# Fitting a nanobody to a bacterial DUF960 protein

The surface this nanobody covered, on a bacterial DUF960 domain-containing protein, consisted mostly of β-strands, with a few loop residues alongside. It mixed aromatic and aliphatic side chains with polar and charged ones.

Target sequence: MEQTSRSLFPLVNIWLDETPTSFTHAFLERLDYEWMIEIVNPYPIPIMETKEFILNISIEQADGMTFSSIPIESYNIEVGNEFTIYRFHMYPPA

Starting nanobody: EVQLVESGGGLVQAGGSLRLSCAASGFISDDDLVGWYRQAPGKQRVVVASIFGRDFTFYPDSVKGRFTISRDNAKNTVYLQMNSLKPEDTAVYYCAKYRPMEPSGLHWGQGTQVTVSS

All structures and binding outcomes here were computed rather than measured. Residues are numbered sequentially along each chain, not by an antibody scheme. Each mutant was built on the running best and compared with it, and only predicted improvements were kept.

1. S104N changed a CDR3 serine that had no consistent contact with the target. Our model estimated that it boosted binding, and it became the running best. Asn104 made no consistent contact either, while binder Tyr98 lost its packing against target Glu38 and its hydrogen bond to target Arg87. The contacts did not explain the gain.

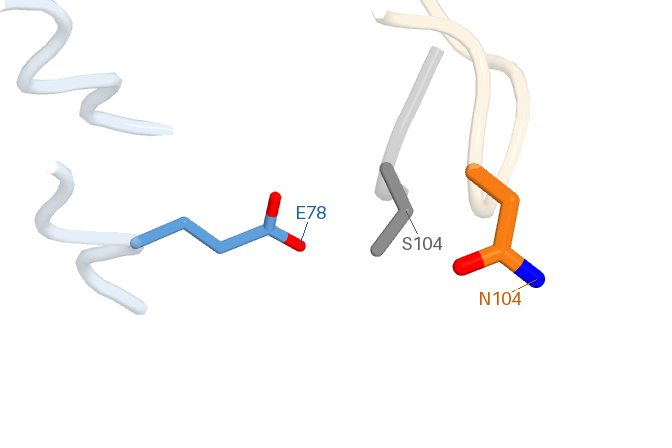
S104N near target Glu78, with the old side chain in gray, the new one in orange and the target in blue. These views use one predicted model apiece and draw its polar contacts as dashes; the discussion ignores those that don't recur across predictions.

2. F58Y added a hydroxyl to a CDR2 ring that rested on target Thr24 and His25. The predicted consequence was weakened binding. Tyr58 touched the same residues, so the contacts offered no clear cause, though the hydroxyl may have been awkward to accommodate.

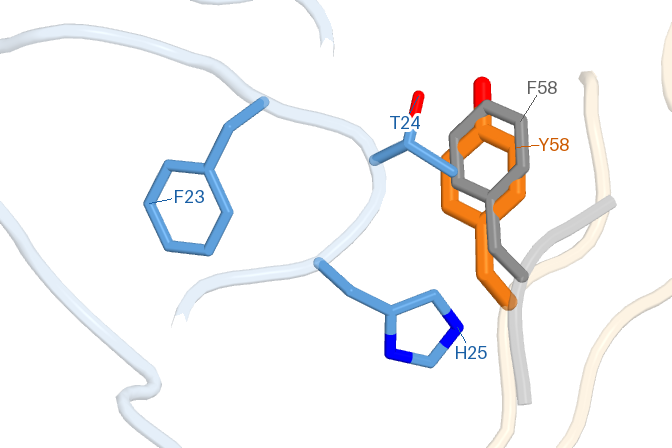
F58Y with target Phe23, Thr24 and His25.

3. F58E replaced that same ring on target Thr24 and His25 with an acidic side chain. In summary, the model saw an improvement, and the mutation was kept. Glu58 only grazed target Val12, but the pose shifted. Binder Asp31 reached target Leu8, and framework Tyr37 gained packing and a hydrogen bond with target His25. In exchange, binder Ser50 and Pro100 lost hydrogen bonds to target His25 and Arg6, respectively, and binder Tyr98 left target Ile85. The benefit probably came from this reseating.

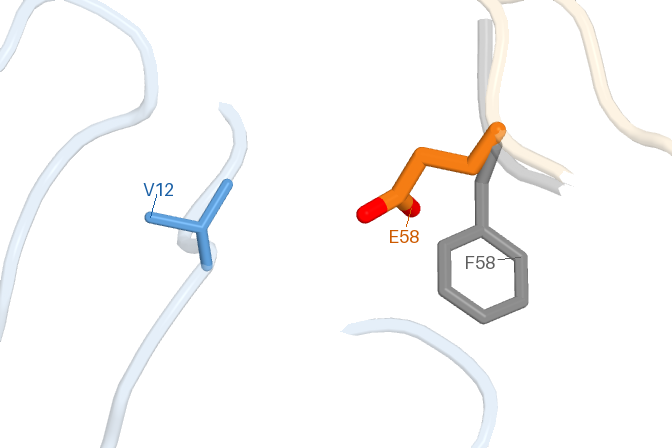
F58E near target Val12, with the old binder laid onto the new pose.

4. Y98D changed a CDR3 tyrosine that lay against target His25, Phe27 and Val40 and hydrogen-bonded to target Glu38. Predicted binding afterward was far weaker. Asp98 touched and hydrogen-bonded to His25, but brought a negative charge close to Glu38. Binder Asp31 and Tyr37 also lost packing. Repulsion and the missing ring likely outweighed a new backbone hydrogen bond between binder Glu102 and target Arg87.

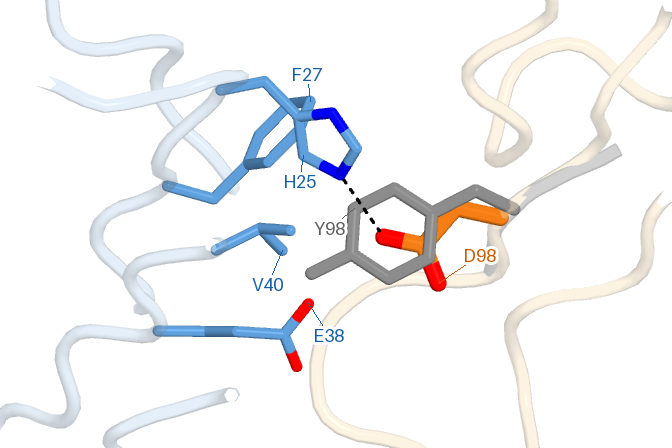
Y98D with target His25, Phe27, Glu38 and Val40.

5. P100K put lysine in place of a CDR3 proline that leaned on target Phe27. Our model estimated that it greatly diminished binding. The mutant could not be placed reliably, leaving its contacts unknown. Proline may have both shaped the loop and offered a compact nonpolar surface, jobs that suit a flexible, charged lysine poorly.

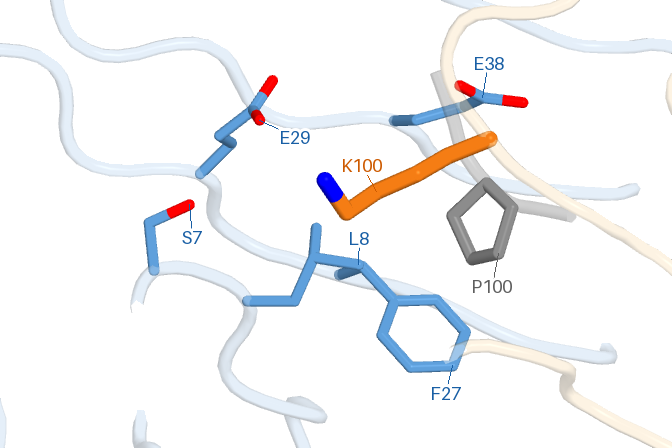
P100K laid onto the earlier design's pose, with target Leu8, Phe27, Glu29 and Glu38.

6. L33H swapped out a CDR1 leucine nestled against target His25 and Phe27. The computed consequence was severely weakened binding. His33 kept both contacts and even added a hydrogen bond to His25. Contacts alone did not account for the drop, but burying a polar ring may have cost more than that bond repaid.

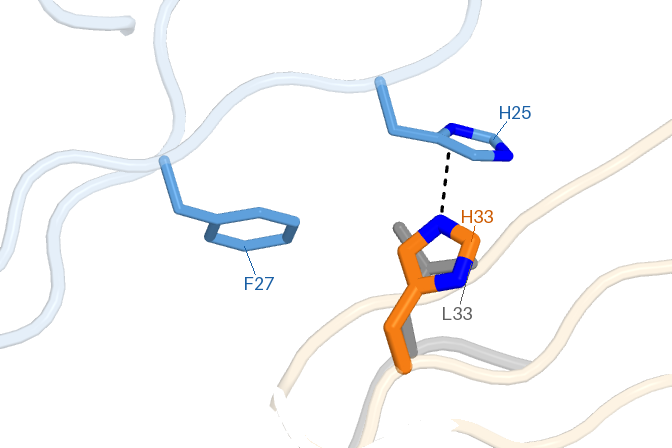
L33H with target His25 and Phe27.

7. R54K exchanged one positive residue for another at a CDR2 position with no lasting target contact. The prediction amounted to a neutral change, so arginine stayed. Lys54 also found no regular partner, which probably explained the indifference.

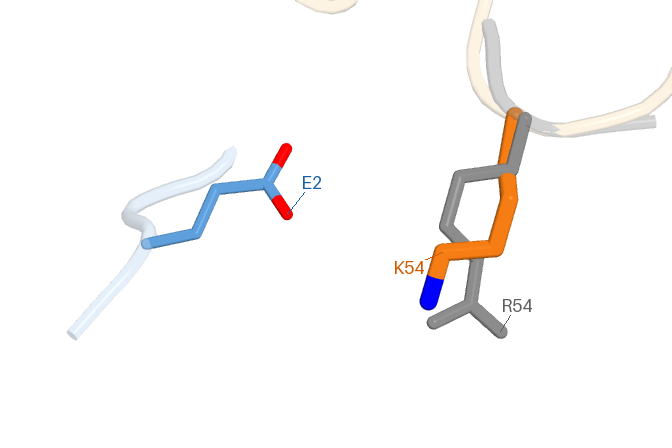
R54K with target Glu2.

8. F52V shrank a CDR2 side chain that spanned target Leu8, Pro10 and Phe27. Modelled binding was weaker. Val52 reached only Phe27, and binder Asp31 lost target Leu8, although binder Pro100 regained its backbone hydrogen bond to target Arg6. Valine was apparently too small to cover this nonpolar patch.

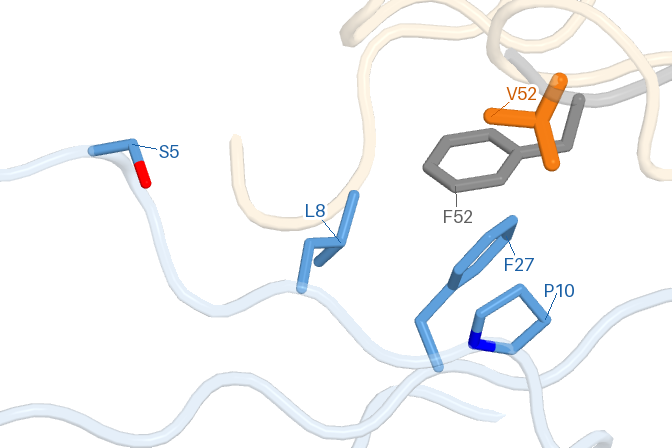
F52V with target Ser5, Leu8, Pro10 and Phe27.

9. L33D introduced an acid where the CDR1 leucine met target His25 and Phe27. Our model estimated that it sharply diminished binding, and no dependable pose emerged. Together with the histidine mutant, this suggested that the spot beside the target's two rings needed a nonpolar partner.

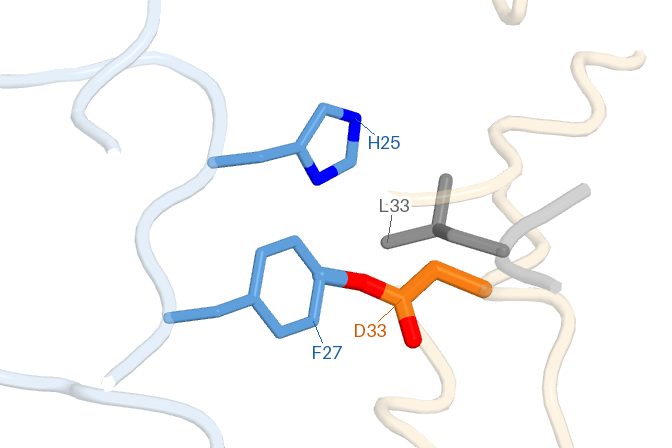
L33D with target His25 and Phe27.

10. S50T added a methyl group to a CDR2 serine that just brushed target His25. The expected consequence was weakened binding. Thr50 made similarly light contact, while binder Val47 came away from target Thr24 and binder Phe56 from target Val12. The extra bulk may have nudged these neighbors out of place.

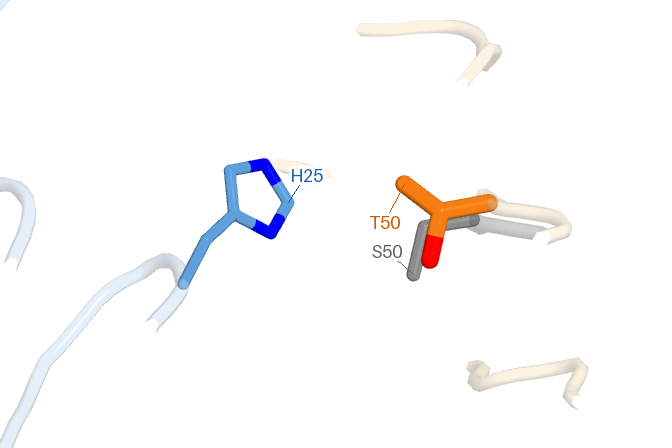
S50T with target His25.

11. M101N replaced a CDR3 methionine that touched target Leu8, Phe27, Leu28, Glu29, Met36, Ile37 and Glu38, with a backbone hydrogen bond to the last. The predicted result was a large setback, with no trustworthy pose. Short, polar asparagine was probably a poor filler for the space that methionine's nonpolar chain had occupied.

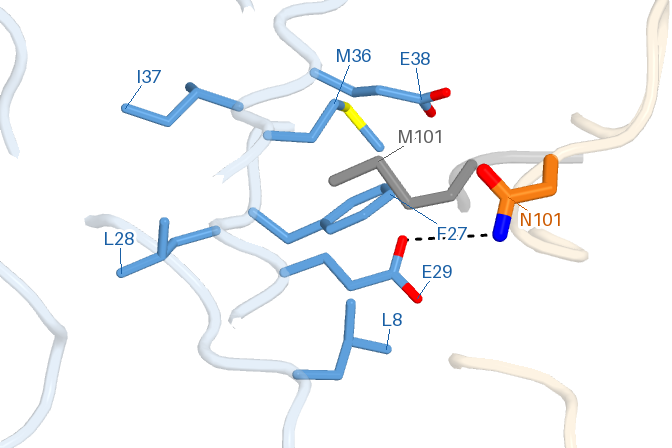
M101N with target Leu8, Phe27, Leu28, Glu29, Met36, Ile37 and Glu38.

12. Y98A trimmed away the CDR3 ring that contacted target His25, Phe27 and Val40 and hydrogen-bonded to target Glu38. Computed binding was far weaker. Ala98 held no stable contact, and binder Tyr37 lost its packing against target His25. Since alanine adds no charge, losing the tyrosine seemed costly even without repulsion.

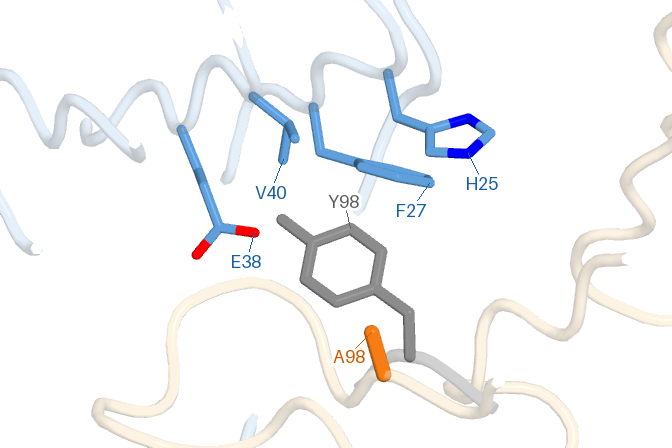
Y98A with target His25, Phe27, Glu38 and Val40.

13. F27H altered the nanobody's own Phe27, a CDR1 residue with no persistent target contact. Our model estimated that it left binding essentially unchanged, and it was not kept. His27 was equally unengaged, so this position probably contributed little to the interface.

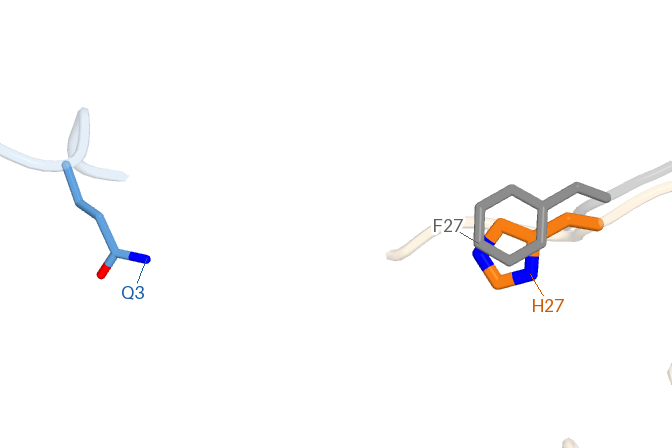
F27H in the binder, with target Gln3.

14. F56Y added a hydroxyl to a CDR2 ring lying on target Pro10, Val12 and Ala62. The predicted consequence was strengthened binding, making this the running best. Tyr56 kept Pro10 and Ala62 but not Val12, and showed no new hydrogen bond. The contacts left the gain unexplained, though a more polar ring may have suited a partly exposed site.

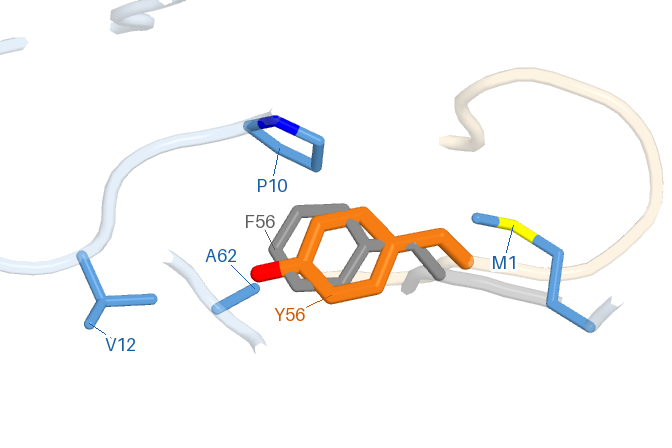
F56Y with target Met1, Pro10, Val12 and Ala62.

15. Y98E substituted glutamate for the CDR3 tyrosine, which by now sat against target His25, Phe27, Glu38 and Val40 and still hydrogen-bonded to Glu38. In summary, the model saw a major setback. Glu98 lost those interactions and put a like charge near Glu38, while binder Tyr37 and Trp108 left target Phe83. The backbone hydrogen bond between binder Glu102 and target Arg87 reappeared, but lost packing and repulsion likely dominated again.

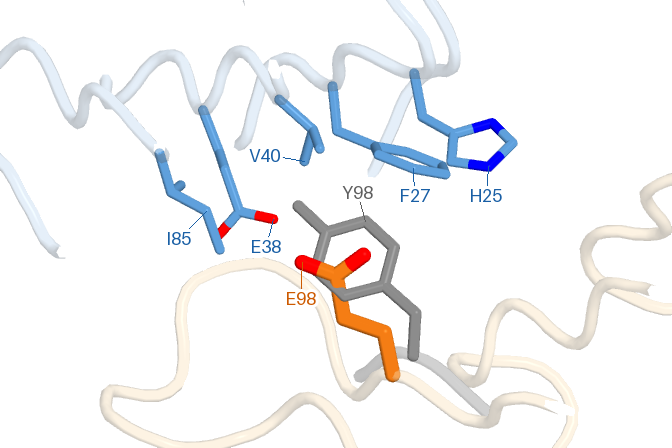
Y98E with target His25, Phe27, Glu38, Val40 and Ile85.

16. M101L put leucine where the CDR3 methionine touched target Leu8, Phe27 through Glu29, and Met36 through Glu38. Predicted binding was about the same, so methionine stayed. Leu101 retained target Glu29, Met36 and Glu38, along with the backbone hydrogen bond. Elsewhere, binder Tyr98 gained target Phe83, while binder Pro100 and Asn104 lost target Leu8 and Glu78, respectively. A sizable nonpolar side chain apparently sufficed, even with less reach.

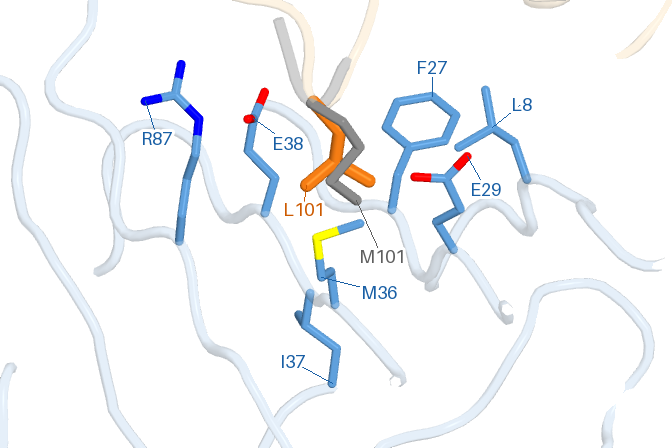
M101L with target Leu8, Phe27, Glu29, Met36, Ile37 and Glu38.

17. D31N removed the charge from a CDR1 aspartate resting on target Leu8. Our model estimated that it made no real difference to binding, and aspartate remained. Asn31 kept the same contact, suggesting that charge mattered little here.

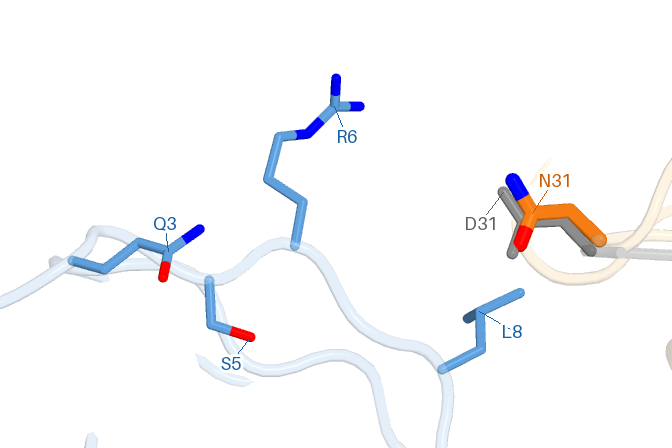
D31N with target Gln3, Ser5, Arg6 and Leu8.

18. S50L enlarged the CDR2 serine that lightly touched target His25. The modelled consequence was greatly weakened binding, and the mutant had no convincing pose. With threonine worse and leucine far worse, the likeliest reading was that this position had little room to spare.

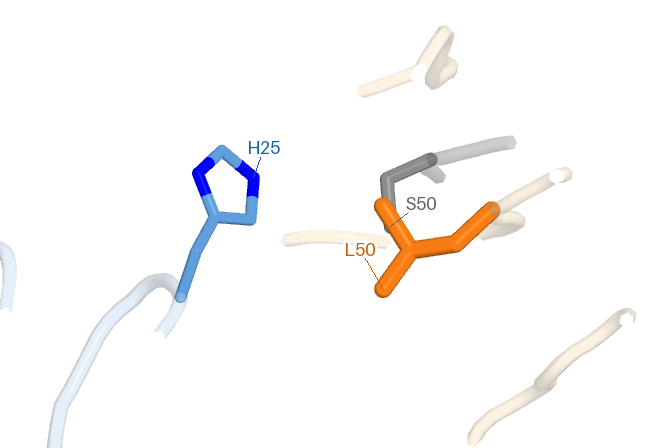
S50L with target His25.

The best design overall carried S104N+F58E+F56Y. Its predicted binding was far better than that of the starting nanobody, and its interface was modelled with confidence.

Final nanobody: EVQLVESGGGLVQAGGSLRLSCAASGFISDDDLVGWYRQAPGKQRVVVASIFGRDYTEYPDSVKGRFTISRDNAKNTVYLQMNSLKPEDTAVYYCAKYRPMEPNGLHWGQGTQVTVSS

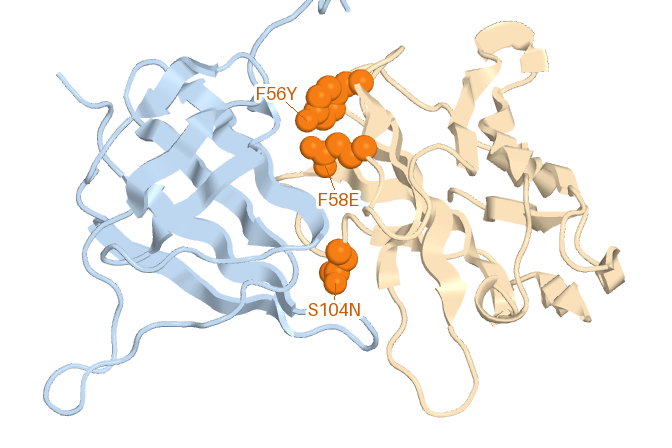
The final complex, with the target in pale blue, the binder in pale orange and the side chains of S104N+F58E+F56Y as orange spheres.

The predictions favored a binder that covered the strand surface around target His25 and Phe27 with aromatic and nonpolar side chains. In CDR3, that meant Tyr98 for packing and a hydrogen bond to target Glu38, proline at 100, and methionine or leucine at 101. Binder Leu33 and the large ring of Phe52 completed this core, while binder Tyr37, Arg45, Leu106 and Trp108 met the target loop at Glu82 and Phe83.

Around the core, the predictions preferred a small serine at binder position 50, tyrosine at 56, glutamate at 58 and asparagine at 104, though new side-chain contacts with the target explained none of the last three. Binder positions 27, 31 and 54 tolerated the one substitution tried at each. The predictions argued against polar residues at 33 or 101, lysine at 100, extra bulk at 50, a smaller side chain at 52, tyrosine at 58, and giving up the ring at 98, whether for alanine or for an acid beside target Glu38.